# Side-chain swaps in a minibinder against a PepSY-like protein

The target was a putative beta-lactamase-inhibitor-like PepSY-like domain-containing protein from Fulvivirgaceae.

Target sequence: MTFTSSNSTNMKKLLSLIIAISAITVVNGQDIAQSEVPSVILNNFKLNFEKATDVDWEIKGEEYKVEFEINHEDHDVWFDKKGNVLKHKQDLSLSNLPTNIKQKIETDFKSYKIDDIDKIEIAGKTTFEVELESNAGDKVVVFSSDGKVENQK

Starting binder sequence: SEREFQQLVVLLYLGAQETSNEHVQRALKRAARRAMRGEGDPDEMIAALRYFARKSKGTELMDRVIARIRASRLPPSMQDEAIRRLRSFFGV

All structures and outcomes were computed, and none was measured experimentally.

## 1. Position 5

The first mutant had glutamate in place of binder Phe5, which had rested against target Leu14. Built from the starting design, the initial running best, it was the weaker predicted binder. Glu5 found no steady partner and the binder shifted, probably because a carboxylate suited this hydrophobic spot poorly.

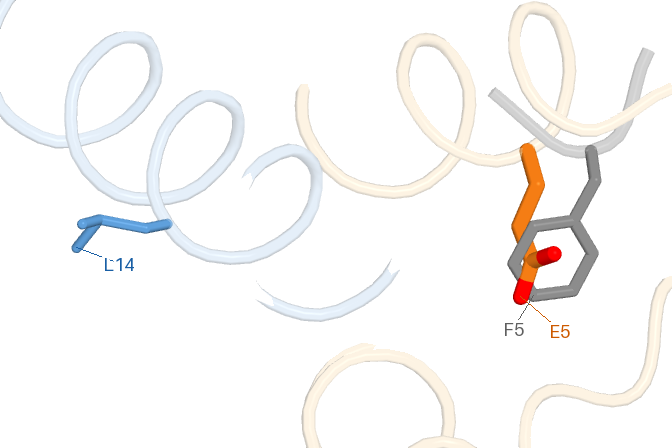
Glutamate (orange) in place of Phe5 (gray), with target Leu14 (blue). These views use one predicted model apiece and draw its polar contacts as dashes; the text counts only contacts that most of the models share.

## 2. Positions 22 and 51

Lysine went in place of Glu22 and asparagine in place of Tyr51, previously bonded to target Lys89 and Asp116, respectively. Next to the running best, this mutant was predicted to bind worse. Both bonds vanished and the binder moved. Repulsion between Lys22 and target Lys89 may have contributed.

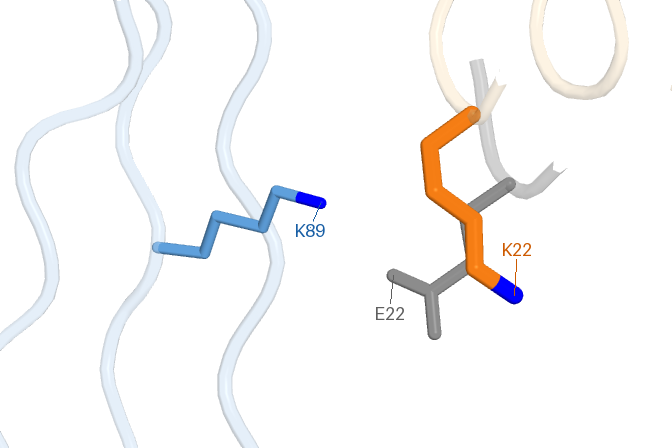
Lysine in place of Glu22, with target Lys89.

## 3. Position 32

Tyrosine stood in place of Ala32, which had touched target Val27. In sum, the change was computed to be neutral, and it was not kept. The ring only grazed target Asp31, so its bulk apparently added little.

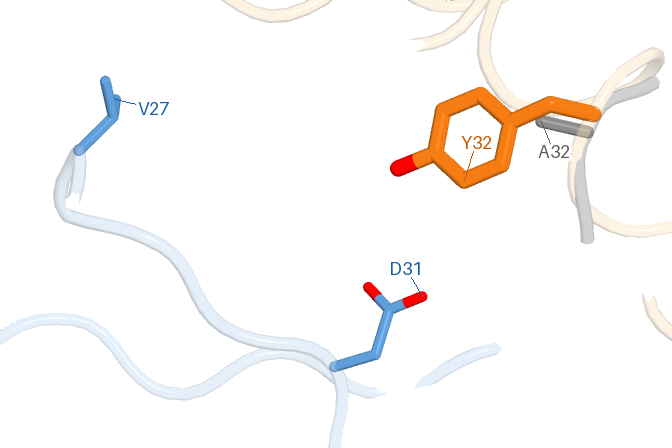
Tyrosine in place of Ala32, with target Val27 and Asp31.

## 4. Positions 29 and 44

Arginine went in place of both Lys29, which had contacted target Val27, Glu58 and Glu67, and Glu44, which had no steady partner. Against the running best, the swaps were predicted to make a better binder, and both were carried forward. Arg29 kept the lysine's partners, while Arg44 formed salt bridges with target Asp54 and Glu69. Reversing a charge beside this acidic surface plausibly helped, although neither swap was tested alone.

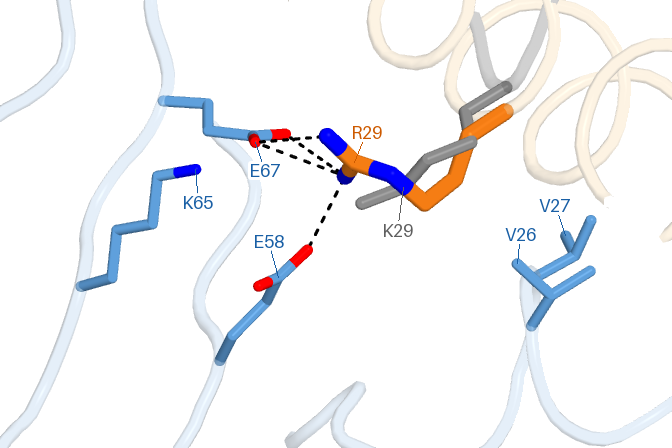
Arginine in place of Lys29, with target Val27, Glu58, Lys65 and Glu67.

## 5. Positions 26 and 73

This mutant had alanine in place of Arg26, which had formed salt bridges with target Asp74 and Asp76, and glycine in place of Arg73, whose backbone had bonded to target Ala20. Derived from the running best, it was by far the weaker predicted binder. Neither new residue held a contact, suggesting that at least one important anchor had gone.

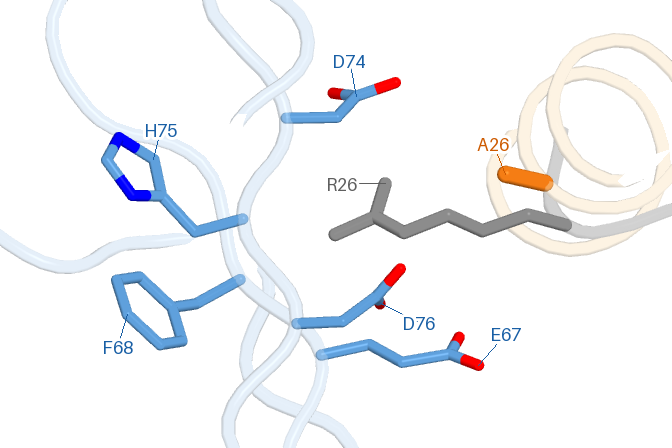
Alanine in place of Arg26, with target Glu67, Asp74 and Asp76.

## 6. Positions 14, 29, 30 and 34

The swaps were valine in place of Leu14, methionine in place of Arg29, glycine in place of Arg30 and alanine in place of Arg34. The leucine had touched target Ile21, and the arginines had paired with target Asp54, Asp56, Glu58 and Glu67. Beside the running best, the mutant was expected to bind far worse. It could not be placed reliably, perhaps because so much complementary charge was missing.

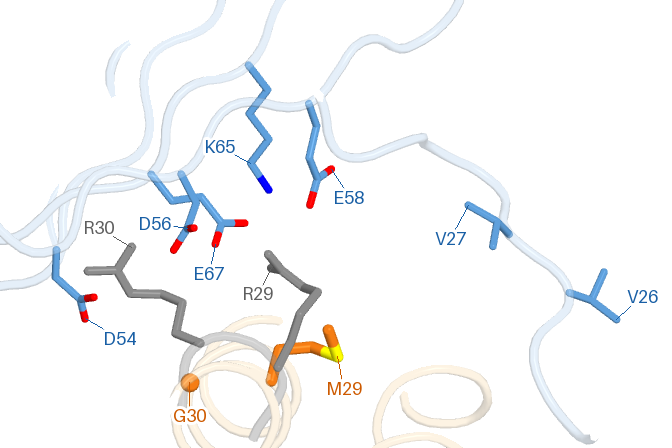
Methionine in place of Arg29 and glycine in place of Arg30, with target Asp54, Asp56, Glu58 and Glu67.

## 7. Position 22

Tyrosine went in place of Glu22, the salt-bridge partner of target Lys89. The computed result was an improvement, and the mutant became the running best. Tyr22 lay against target Lys89 and hydrogen-bonded to target Lys65 and Asp76. A neutral, polar ring probably suited these mixed charges better than glutamate or lysine had.

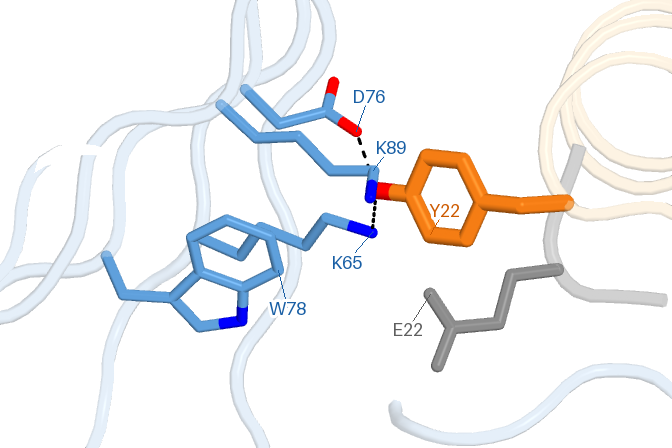
Tyrosine in place of Glu22, with target Lys65, Asp76 and Lys89.

## 8. Positions 13, 44, 73 and 85

This mutant combined glutamine in place of Tyr13, glutamate in place of Arg44, glycine in place of Arg73 and isoleucine in place of the noncontacting Arg85. The tyrosine had touched target Ile18, Ala23 and Val27, while binder Arg44 and Arg73 had held target Asp54 and Ala20, respectively. The swaps were predicted to leave a much poorer binder than the running best. The binder shifted, Gln13 merely brushed target Ser22, and the other new residues had no steady partners. Lost packing and lost charge pairing may both have mattered.

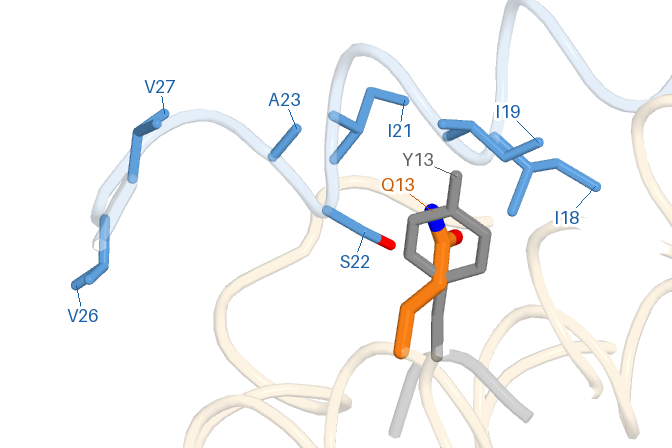
Glutamine in place of Tyr13, with target Ile18, Ser22, Ala23 and Val27.

## 9. Positions 5 and 13

Valine went in place of Phe5, which had touched target Phe3 and Leu14, and proline in place of Tyr13, which had met target Ile18, Ala23 and Val27. Made from the running best, this was a much weaker binder in the prediction. The binder moved, Val5 lacked a partner and Pro13 reached only target Ala23. Both rings were gone, and proline may also have distorted the first helix.

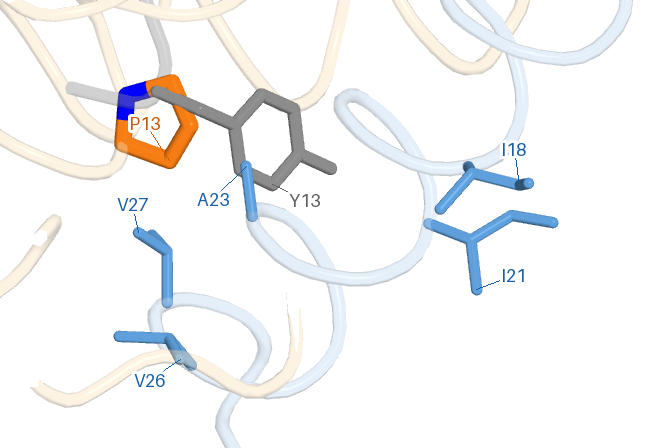
Proline in place of Tyr13, with target Ile18, Ala23 and Val27.

## 10. Positions 6, 13, 25 and 32

Phenylalanine went in place of both Gln6, which had touched target Leu17, and Tyr13, still against target Ile18, Ala23 and Val27. Glutamate in place of Gln25 and tyrosine in place of Ala32 altered positions then without steady contacts. Compared with the running best, the mutant was predicted to bind better, and all four swaps were kept. Phe6 lay against target Lys13, Leu14 and Leu17, and binder Phe13 against target Ile18 and Ile21. The other two remained unengaged, making hydrophobic packing the likeliest explanation, though it was not isolated.

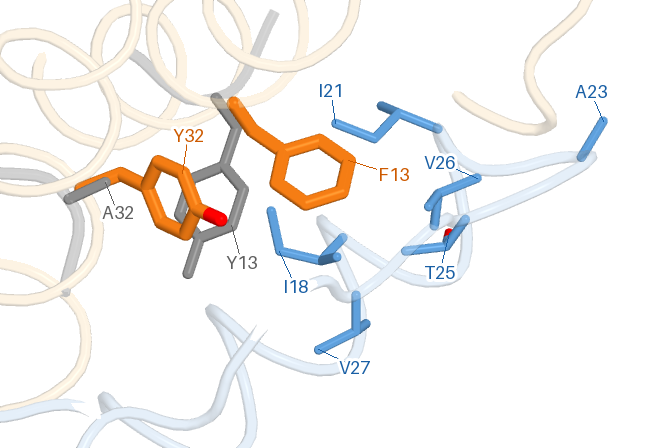
Phenylalanine in place of Tyr13 and tyrosine in place of Ala32, with target Ile18, Ile21 and Val27.

## 11. Position 26

Asparagine stood in place of Arg26, which had bonded to target Glu67, Asp74, Asp76 and the His75 backbone. The swap amounted to a large predicted setback. No reliable binding arrangement emerged. Together with the earlier alanine mutant, this suggested that the acidic cluster needed a long, positive side chain.

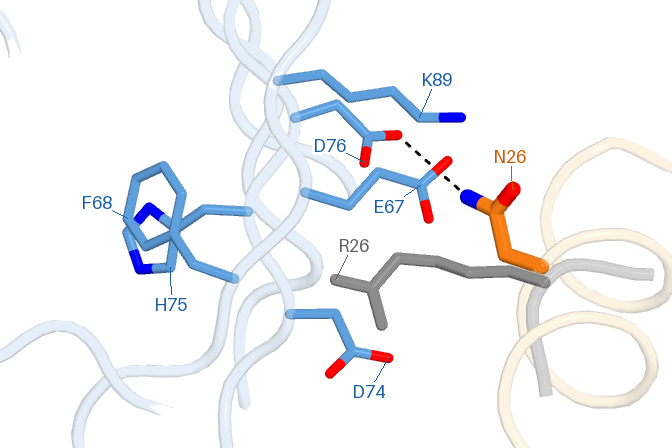
Asparagine in place of Arg26, with target Glu67, Asp74, His75 and Asp76.

## 12. Position 42

Arginine went in place of Pro42, which had only skimmed target Thr2. Relative to the running best, the swap was predicted to give a poorer binder. Arg42 found no partner, and the binder shifted, parting its Phe6 from target Lys13 and Leu14. The local contacts did not explain this.

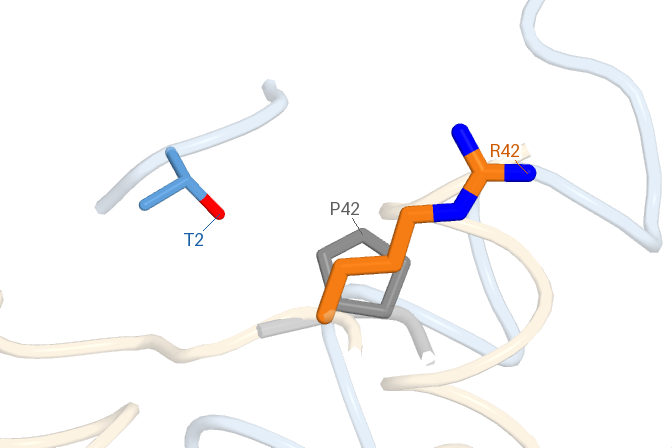
Arginine in place of Pro42, with target Thr2.

## 13. Positions 14, 17, 22 and 29

The swaps were tyrosine in place of Leu14, leucine in place of both Gln17 and Tyr22, and alanine in place of Arg29. In order, the old residues had touched target Ile21; grazed Ile24 and Val26; engaged Lys65, Asp76 and Lys89; and paired with Glu67. Built on the running best, the mutant was computed to be far weaker. Its placement was uncertain, although lost polar bonds were a plausible cause.

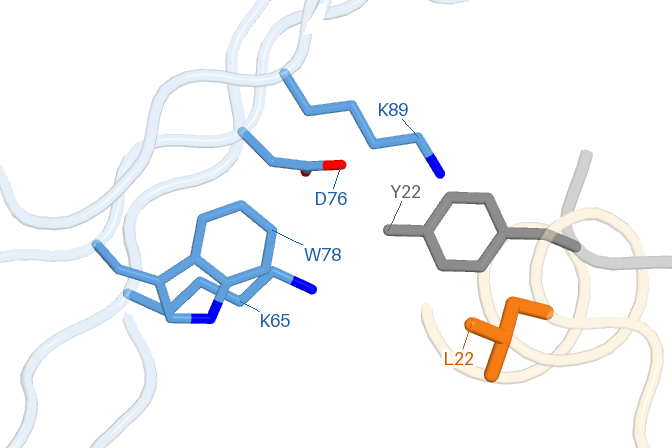
Leucine in place of Tyr22, with target Lys65, Asp76 and Lys89.

## 14. Positions 33 and 40

This mutant had lysine in place of Arg33, which had contacted target Gly29, Asp31 and Glu58, and methionine in place of the noncontacting Gly40. Next to the running best, it bound worse in the model. Lys33 kept the salt bridge to target Glu58 but lost the hydrogen bond to the target's Gly29 backbone, while binder Met40 stayed unengaged. Charge alone may not have replaced arginine, or the loop may have needed glycine's flexibility.

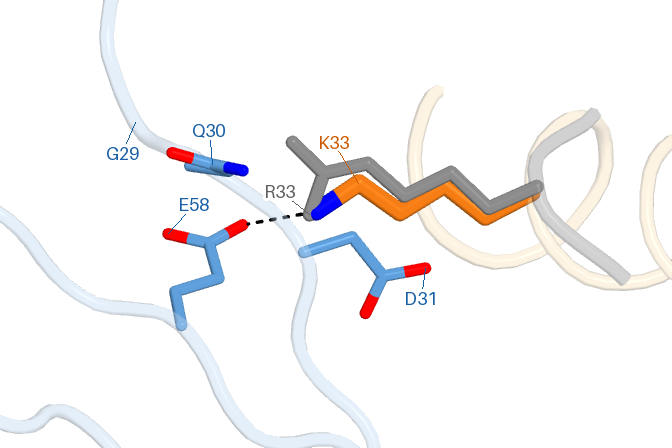
Lysine in place of Arg33, with target Gly29, Asp31 and Glu58.

## 15. Positions 2, 5, 33 and 44

Alanine went in place of Glu2, valine in place of Phe5, leucine in place of Arg33 and tyrosine in place of Arg44. Their respective target partners had included Lys13, Phe3, Glu58 and Asp54. Overall, the prediction was a severe setback. The binder shifted, with Leu33 touching target Asp31 and Tyr44 scarcely reaching target Asp54. The missing salt bridges probably contributed.

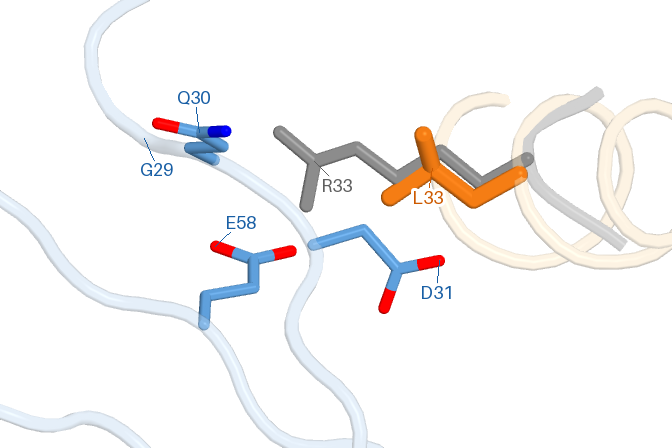
Leucine in place of Arg33, with target Gly29, Asp31 and Glu58.

## 16. Position 68

Isoleucine stood in place of Arg68, which had lightly touched target Ile21, Ser22 and Ile24. Against the running best, the swap was expected to yield a poorer binder. Ile68 made no steady contact, and the binder's first helix shifted on the target. Such faint original contacts offered no clear explanation.

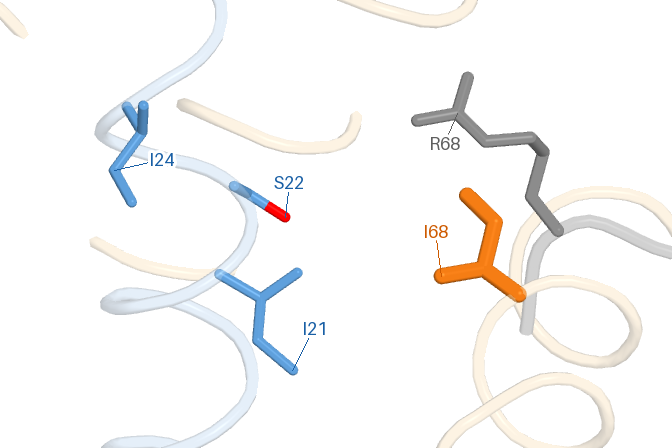
Isoleucine in place of Arg68, with target Ile21, Ser22 and Ile24.

## 17. Positions 10, 33, 35 and 38

The swaps were threonine in place of Val10, serine in place of Arg33, leucine in place of Ala35 and glutamine in place of Gly38. The valine had touched target Leu17 and Ile21, and the arginine target Gly29, Asp31 and Glu58; the others had grazed target Leu14 and Phe3. Derived from the running best, this was the weaker predicted binder. Thr10 retained only target Ile21, Ser33 barely reached target Asp31, and Leu35 had no partner. These losses seemingly outweighed gains such as Gln38 meeting target Met11.

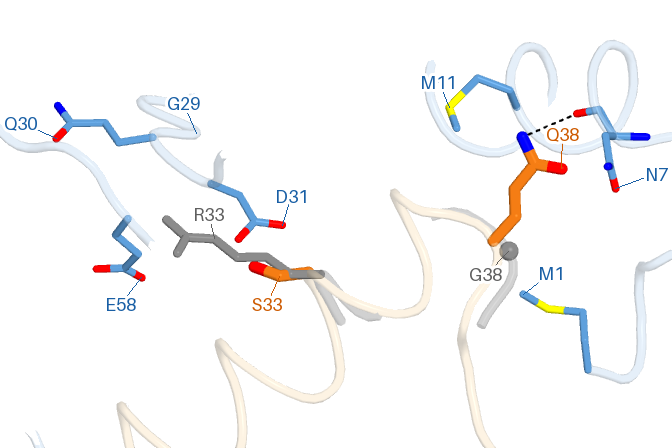
Serine in place of Arg33 and glutamine in place of Gly38, with target Met11, Asp31 and Glu58.

## 18. Positions 6, 30, 37 and 41

Tyrosine went in place of both Phe6 and the noncontacting Asp41, glutamine in place of Arg30 and methionine in place of Arg37. The phenylalanine had touched target Lys13, Leu14 and Leu17, and the arginines had paired with target Asp31, Asp54, Asp56 and Glu67. Beside the running best, the mutant was predicted to bind far worse. No dependable complex emerged, possibly because those acids lost their partners.

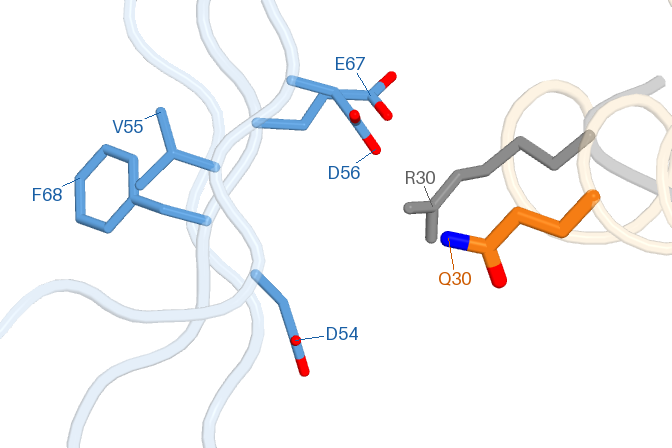
Glutamine in place of Arg30, with target Asp54, Asp56 and Glu67.

## The final design and what the predictions favored

Mutant 10 was the overall best, with a confidently modelled interface and far better predicted binding than the start. It carried Arg29 and Arg44 from mutant 4, Tyr22 from mutant 7, and its own Phe6, Phe13, Glu25 and Tyr32.

Final binder sequence: SEREFFQLVVLLFLGAQETSNYHVERALRRAYRRAMRGEGDPDRMIAALRYFARKSKGTELMDRVIARIRASRLPPSMQDEAIRRLRSFFGV

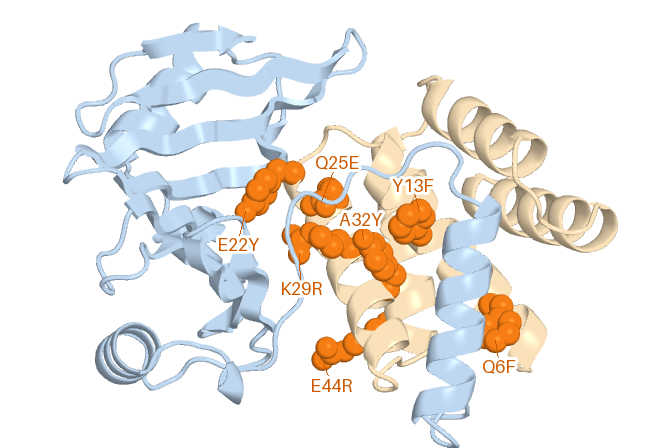
The final complex, with the target pale blue, the binder pale orange and side chains differing from the start as orange spheres.

The predictions favored hydrophobic side chains along the binder's first helix, with phenylalanine at positions 5, 6 and 13 and aliphatic residues at 9, 10 and 14, covering target Phe3, Leu14, Leu17, Ile18 and Ile21. They also favored arginines facing the target's acids. The clearest case was binder Arg26, against target Glu67, Asp74 and Asp76, whereas support for arginine at 29, 30, 33, 34, 37 and 44 came from combined swaps. Where target charges were mixed, tyrosine at binder position 22 was preferred.

The predictions disfavored mutants that removed those arginines or put nonaromatic residues at 5 or 13. They also argued for keeping binder Pro42 and Arg68, despite their faint contacts with the target.